Designing a minibinder against the ArsR repressor

The starting design was a 94-residue minibinder modelled against ArsR, a DNA-binding transcriptional repressor from Methanomicrobiales. All structures and binding effects described here were predicted by computation, and none was measured.

Target sequence: MTRTTASCCGTPARDGDPVTEIPEPIQRDLDAKGGLSALEKRLPSQKKLEERCRIYHALSDPIRLRILYTIRDQPLCVCVINRFMRLSGSKLSYHLNILNESGLAAREYDGNWVIYSITERGRRLLQCTEQAGK

Starting design: QQEVRFNVDGIRARFRNTSPRPAEGAQLRPRLREEGDNLTIRPSVLYPGQPRPAEREFRFRLNGQPRFRINIQFEIQGDRFRLEVEQDRPPFPQ

Structure prediction before any mutation:
């Protein structure tokens, strides 16, 4: 792969240009850790980043945080959850689906009851959020 | 009973005994659990006189699909069963 796009390559790399003008301590540390290719291999894939963003999106809403706290200590049916949330059925369903799809809440169907419980992922993320608010 | 249905929150389930001579008095209980991309379906049958239900477990990955249709056939204690589960929820806006 050549880096010959005009402006960077047309102006750049002169003889003895250590190239890149990376400060020596940074270059030394990069080399000790396997260089740029090793760094690239340690980065999460784009698919992993998108999955993580869905989780953060699910947490970034005070309604969904309140739902998670409501179900944190025991599973609850939708009717009991809504006693605390006081939302329209469609609005509550929208938020519960986001929590389920992100893996922060599980739901179980038992007859005509729909029961939500916090997952281990959801519990850990609430704990992290509390630490971050120190 | 020979068949149990529920229809709640856009999920339709139908669990039935399809044996030629089904055992009488059995209680059928479909159970579904969704967690992220995973769906677990755990049908159980409680036969008269038995202290615990007999169960099967089927696991599916939804691969991000908000809609699914699943048809399972299986045996428990010589009886044949069919469990049909369908969800047709519209996708939510981003």
């Amino acid at each position: 792969m050549t880096r010959t796009t005009a402006s960077c390559c047309g102006t750049p790399a002169r003889d003895g240009d250590p190239v890149t003008e990376i400060p020596e301590p940074i270059q030394r540390d990069l080399d000790a850790k396997g260089g740029l290719s090793a760094l690239e291999k340690r980065l999460p894939s784009q698919k992993k980043l998108e999955e993580r963003c869905r989780i953060y999106h699910a947490l970034s809403d005070p309604i969904r945080l309140r739902i998670l706290y409501t179900i944190r200590d025991q599973p609850l049916c939708v009717c009991v959850i809504n006693r605390f949330m006081r939302l329209s059925g469609s609005k509550l369903s929208y938020h519960l689906n986001i929590l389920n799809e992100s893996g922060l809440a599980a739901r179980e169907y038992d007859g005509n009851w729909v029961i939500y419980s916090i997952t281990e992922r959801g519990r850990r993320l609430l704990q992290c959020t509390e630490q971050a608010g120190k | 009973q020979q068949e149990v249905r529920f229809n709640v929150d856009g999920i339709r389930a139908r669990f039935r005994n399809t044996s030629p001579r089904p055992a009488e008095g059995a209680q059928l209980r479909p159970r579904l659990r969704e967690e992220g991309d995973n769906l677990t379906i755990r049908p159980s049958v409680l036969y008269p006189g038995q202290p615990r239900p007999a169960e099967r477990e089927f696991r599916f990955r939804l691969n991000g699909q908000p809609r699914f249709r699943i048809n399972i056939q299986f045996e428990i204690q010589g009886d044949r069963f069919r469990l049909e589960v369908e969800q047709d929820r519209p996708p939510f806006p981003q």

The binder laid its third strand alongside a strand of the target. Backbone hydrogen bonds joined binder Leu32 to target Tyr109, binder Glu34 to target Arg107, and binder Glu34 and Gly36 to Asn100 on a target helix. Binder Arg29, Arg31 and Glu34 formed salt bridges with target Asp110, Glu108 and Arg107, respectively. Binder Phe6, Val8, Ile11, Leu32 and Glu34 gathered around target Tyr109, while Phe92, in a binder loop, rested on target Tyr94 and Asn97.

Each new design was made from the best one so far, called the reference, and compared with it.

Design 1. Lysine in place of Gln87, together with proline in place of Arg89, left computed binding about the same. Lys87, on the binder's seventh strand, brought a positive charge near target Arg107, where glutamine had made no lasting contact. In the nearby loop, proline removed a similar charge pairing, but also the hydrogen bond from Arg89 to target Tyr109. Binder Phe92 lost its packing too. One repulsion may simply have replaced another, and the starting design remained the reference.

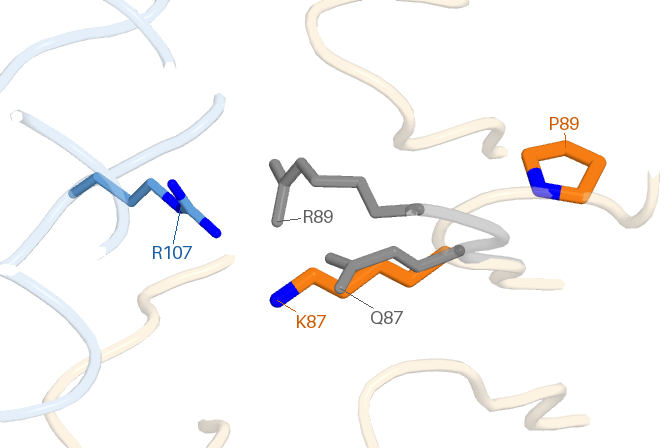
Lysine in place of Gln87 and proline in place of Arg89 near target Arg107, with the old binder overlaid on the new pose, old side chains in gray, new ones in orange and target residues in blue. The close-ups each come from a single predicted structure, whose polar contacts are dashed; the discussion ignores those that don't recur across predictions.

Design 2. Valine in place of Glu35 was predicted to stabilize the complex. Glutamate at this third-strand position had lain against target Ala106 and Thr119, whereas valine kept only Ala106. Binder Asp9 gained a hydrogen bond to target Tyr109 as Glu34 lost its own, and Gly36 added one to target Asn100. Valine favors strands and probably suited the small nonpolar alanine better than a charged group did. This design became the reference.

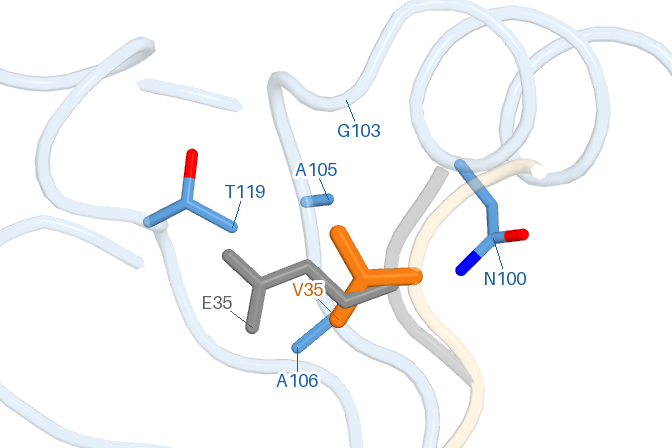
Valine in place of Glu35, with target Asn100, Gly103, Ala105, Ala106 and Thr119.

Design 3. With phenylalanine in place of Glu34, computed binding went up. The third strand kept its backbone hydrogen bonds to target Asn100 and Arg107, but the side chain gave up its packing and salt bridge with Arg107 to lie against target Tyr109. Binder Arg33 gained contact with target Ala106, and Phe92 with target Ser93 and Arg107. Binder Arg89 left target Arg107 and Tyr109, and Val8 left target Val114. Aromatic packing was apparently worth more here than an ion pair, and the change was carried forward.

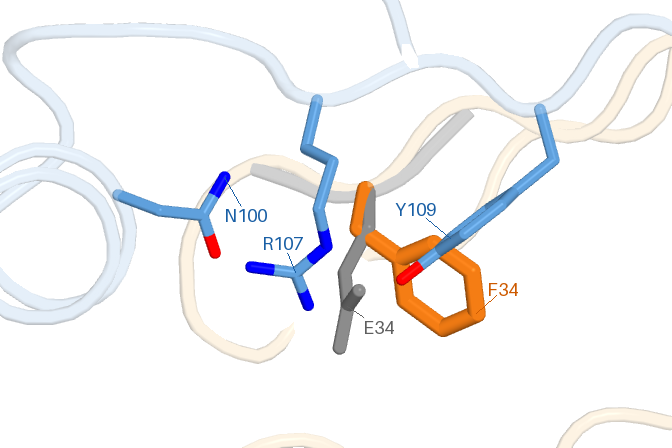
Phenylalanine in place of Glu34, with target Asn100, Arg107 and Tyr109.

Design 4. Leucine in place of Val8 and valine in place of Pro30 were together predicted to improve binding. Leu8, on the first strand, touched target Tyr109 and Asn112, as valine had. Val30 only grazed target Tyr109, Asp110 and Gly111, where proline had made no stable contact. Binder Arg31 gained packing against target Glu108 and Asp110, while Phe6 lost target Gly111. Leucine may have filled its space better, or removing proline may have regularized the third strand, but the effects could not be separated. Both changes entered the reference.

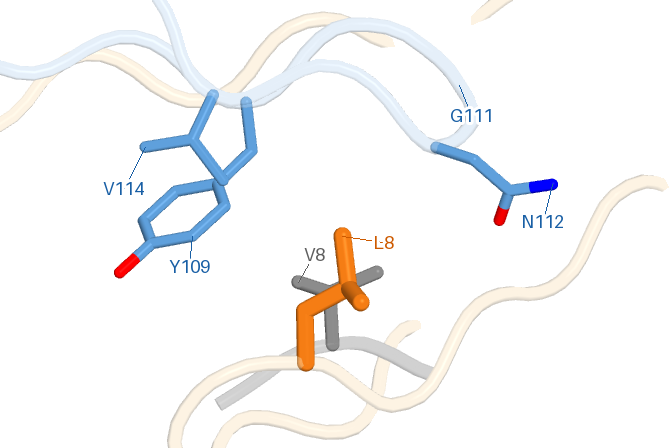
Leucine in place of Val8, with target Tyr109, Gly111, Asn112 and Val114.

Design 5. Asparagine in place of Arg29, combined with arginine in place of Pro91, was predicted to destabilize the complex greatly. On the third strand, the salt bridge to target Asp110 became a hydrogen bond. In the loop, proline had only brushed target Arg107, and arginine now set a like charge beside it. Lost attraction and added repulsion were both plausible causes, and the pair was discarded.

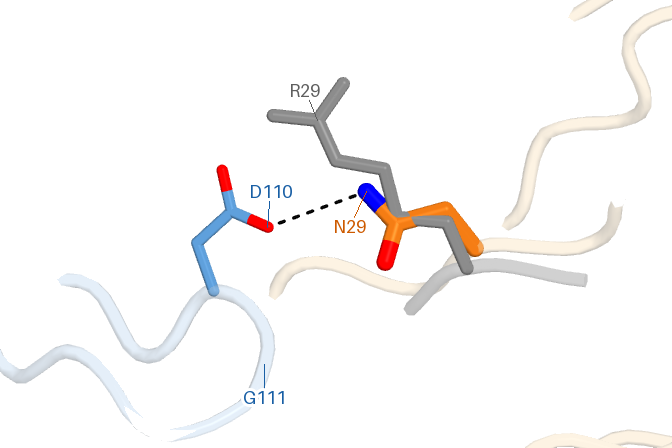
Asparagine in place of Arg29, with target Asp110 and Gly111.

Design 6. Leucine in place of Ile11 made no appreciable difference to computed binding. Either side chain reached target Tyr109 from the second strand. Binder Phe6 regained target Gly111, while Asp9 lost its hydrogen bond and packing with Tyr109. The position seemed to accept either of these similarly sized hydrocarbons, and the reference kept isoleucine.

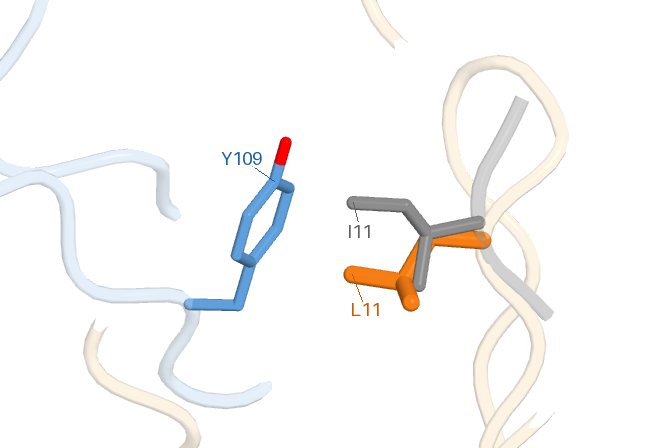
Leucine in place of Ile11, with target Tyr109.

Design 7. Computed binding went down sharply with glutamate in place of Phe34, a return to the starting residue. The backbone hydrogen bonds persisted, and glutamate recovered its packing and salt bridge with target Arg107 and hydrogen-bonded to target Tyr109. However, the ring contact with Tyr109 was gone, as was the packing of binder Arg31 on target Glu108 and binder Arg33 on target Ala106. Polar groups must shed water to pair, which may explain why they did not make up the loss. Phenylalanine stayed.

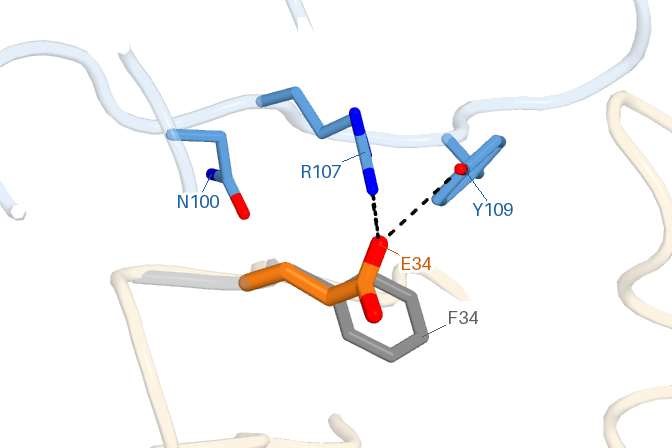
Glutamate in place of Phe34, with target Asn100, Arg107 and Tyr109.

Design 8. Methionine in place of Arg33 was predicted to impair binding severely. Both residues lay against target Ala106 from the third strand. Elsewhere, binder Arg67 came near the like charge of target Arg107, Leu8 lost target Asn112, and Asp9 stopped packing against target Tyr109. The local contact did not explain so large an effect, although these distant shifts may have contributed. Arginine was retained.

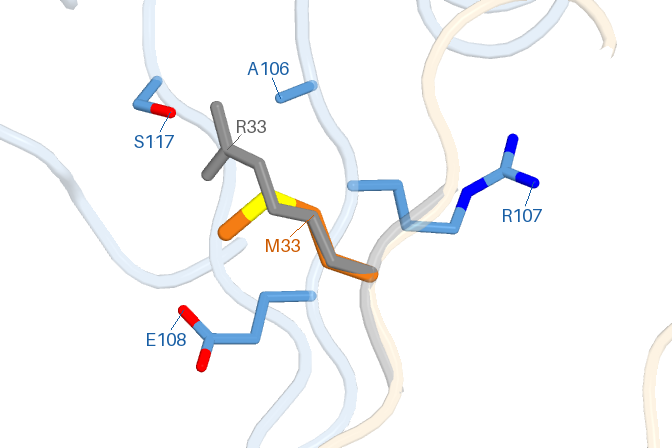
Methionine in place of Arg33, with target Ala106, Arg107, Glu108 and Ser117.

Design 9. Valine in place of Leu32 left predicted binding essentially unchanged. The shorter side chain no longer packed against target Tyr109, but the backbone hydrogen bond to that residue survived. Binder Phe6 picked up target Gly111, and Arg33 shifted from target Ala106 to Glu108. Strand pairing seemed to matter more here than the reach of the side chain. The reference did not change.

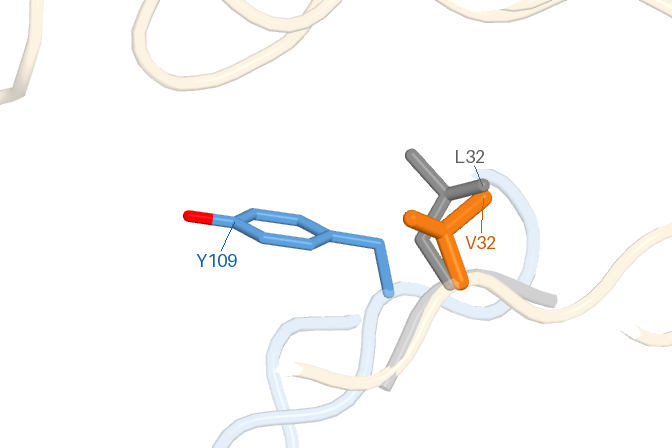
Valine in place of Leu32, with target Tyr109.

Design 10. Tyrosine in place of Phe34 was predicted to destabilize the complex. It made the same backbone hydrogen bonds and also packed against target Tyr109, so the contacts offered no explanation. The added hydroxyl found no target partner and may have been costly to accommodate. The change was dropped.

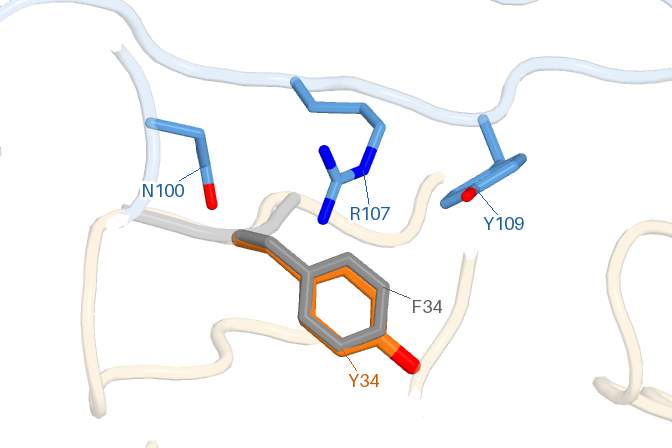
Tyrosine in place of Phe34, with target Asn100, Arg107 and Tyr109.

Design 11. When glutamine in place of Phe34 was combined with aspartate in place of Phe92, computed binding went down steeply. Gln34 kept the backbone pairing but traded packing on target Tyr109 for a hydrogen bond to target Arg107. Phe92 had rested against target Ser93, Asn97 and Arg107, whereas aspartate only skimmed target Tyr94, Asn97 and Glu101. Binder Arg31 and Arg33 also lost packing, though Gly36 gained a hydrogen bond to target Asn100. Losing the rings was the likely cause, with the share of each unknown, and neither change was kept.

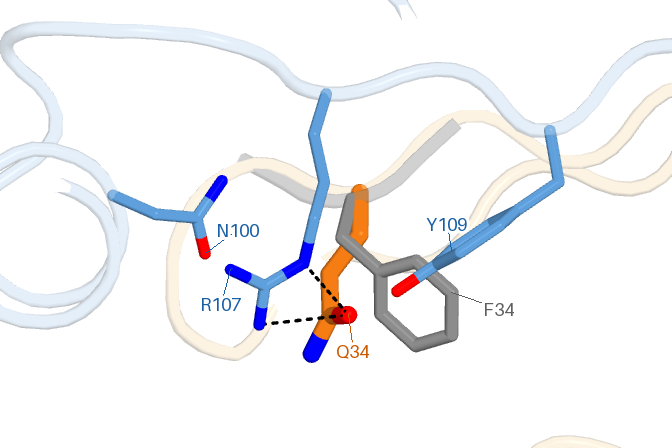
Glutamine in place of Phe34, with target Asn100, Arg107 and Tyr109.

Design 12. Glutamate in place of Asp9 was predicted to impair binding. Aspartate, in a binder loop, had packed against target Tyr109 and hydrogen-bonded to it. The longer glutamate still packed there, bonded to Tyr109 through a backbone group, and reached target Ser93 with a hydrogen bond and Val114 with packing. Meanwhile binder Arg31 and Arg33 lost their packing on target Glu108 and Ala106. The extra reach may have come at the expense of the third strand's fit, and aspartate stayed.

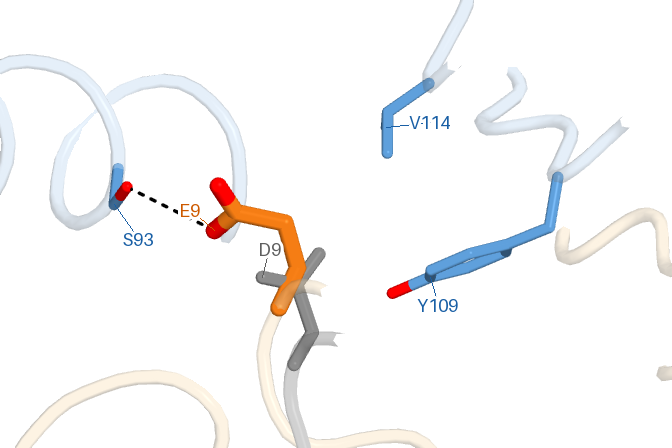
Glutamate in place of Asp9, with target Ser93, Tyr109 and Val114.

Design 13. Alanine in place of Leu32, along with leucine in place of Phe92, lowered computed binding. Ala32 kept the backbone hydrogen bond to target Tyr109 but lost the packing. Leu92 scarcely reached target Asn97 and no longer met Ser93 or Arg107. Since valine at position 32 had lost the same packing harmlessly, the missing ring at 92 was a reasonable suspect, but alanine's weaker preference for strands could also have mattered. The reference stood.

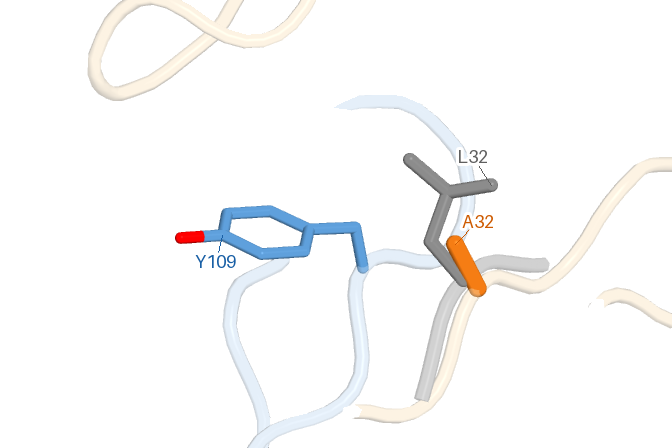
Alanine in place of Leu32, with target Tyr109.

Design 14. A large drop in computed binding followed from tyrosine in place of Leu8. The ring still touched target Tyr109 but lost target Asn112, and neighboring binder Asp9 stopped packing against Tyr109. A bulky, rigid side chain with a polar tip probably fitted poorly beside this target loop. Leucine was kept.

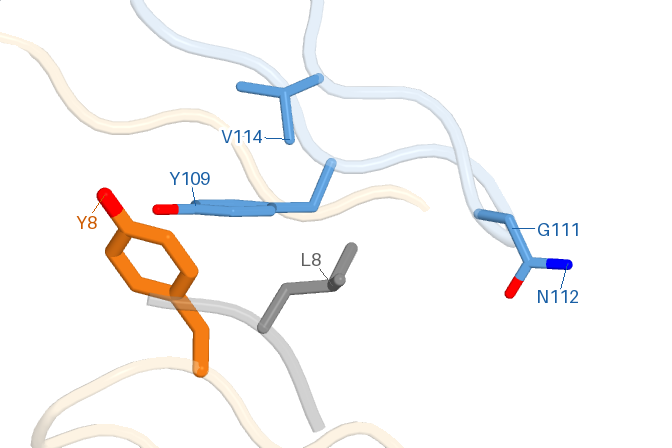
Tyrosine in place of Leu8, with target Tyr109, Gly111, Asn112 and Val114.

Design 15. Asparagine in place of Val35 was predicted to destabilize the complex. In the reference, valine lay against target Gly103 and Ala106, and asparagine kept only Ala106. As with the original glutamate, a polar side chain less inclined to form strands seemed a poorer match for this small patch. The change was not adopted.

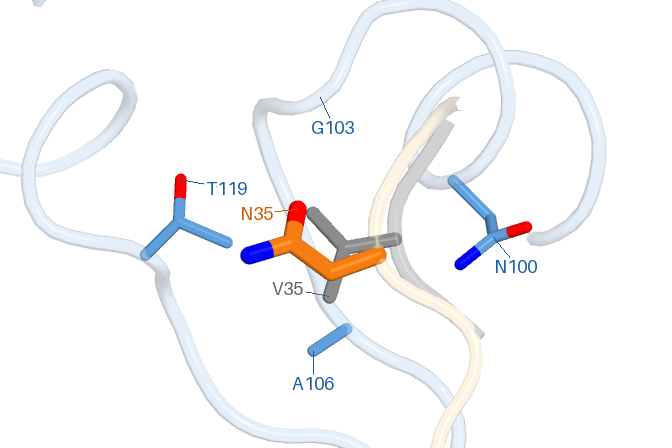
Asparagine in place of Val35, with target Asn100, Gly103, Ala106 and Thr119.

Design 16. With tyrosine in place of Ile11, computed binding went down. Both residues packed against target Tyr109, so the contacts did not reveal the cause. Given that leucine had been tolerated, the ring's bulk or its hydroxyl may have been responsible. Isoleucine remained.

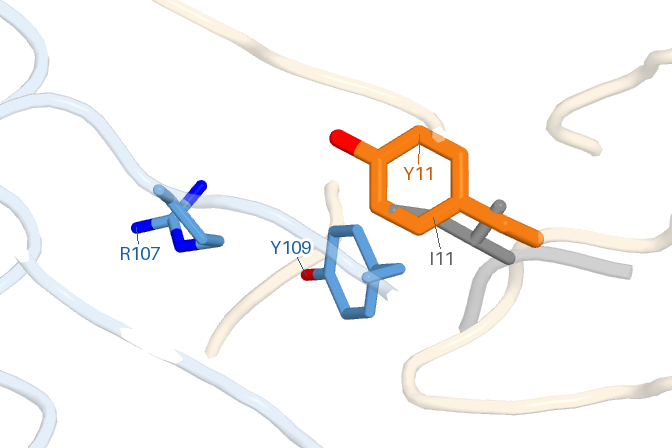
Tyrosine in place of Ile11, with target Arg107 and Tyr109.

Design 17. Phenylalanine in place of Leu8 was predicted to impair binding. It held on to target Tyr109 but exchanged target Asn112 for Val114. Both aromatic replacements thus lost Asn112, suggesting that ring shape was a poor fit here, with tyrosine's hydroxyl perhaps adding to the cost. The reference again kept leucine.

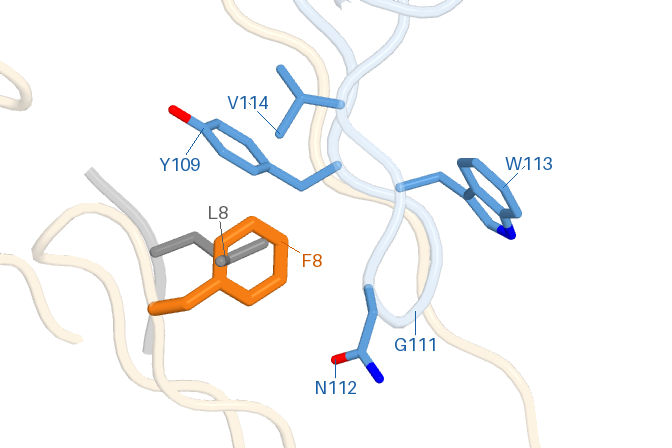
Phenylalanine in place of Leu8, with target Tyr109, Gly111, Asn112, Trp113 and Val114.

The best design overall was design 4, which carried leucine in place of Val8, valine in place of Pro30, phenylalanine in place of Glu34 and valine in place of Glu35. Its computed binding was far above that of the starting design, and its interface was predicted with confidence.

Final design: QQEVRFNLDGIRARFRNTSPRPAEGAQLRVRLRFVGDNLTIRPSVLYPGQPRPAEREFRFRLNGQPRFRINIQFEIQGDRFRLEVEQDRPPFPQ

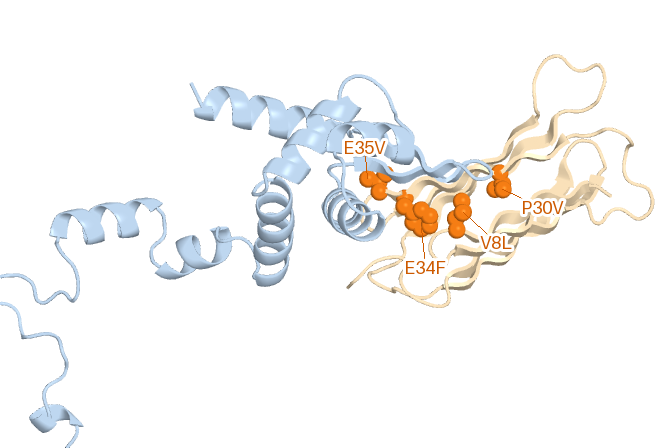
The whole final complex, with the target in pale blue, the binder in pale orange and side chains that differ from the start as orange spheres.

Against this target, the predictions favored a binder strand paired through its backbone with target Arg107 and Tyr109 and anchored at Asn100, with nonpolar side chains surrounding Tyr109. The clearest preference was for phenylalanine at binder position 34, ahead of tyrosine and well ahead of glutamate, despite the salt bridge that glutamate offered. Medium-sized aliphatic residues suited the other positions around Tyr109: leucine at 8, isoleucine or leucine at 11, and leucine or valine at 32. Valine at 35 suited target Gly103 and Ala106.

At the margins, the predictions favored keeping the short aspartate at binder position 9 and arginine at 33. Valine at 30, arginine at 29 facing target Asp110, and phenylalanine at 92 against the target helix and Arg107 were also favored, though only on evidence from paired changes. The features to avoid were aromatic rings at 8, tyrosine at 11, polar side chains at 34 and 35 and, more tentatively, added positive charge beside target Arg107.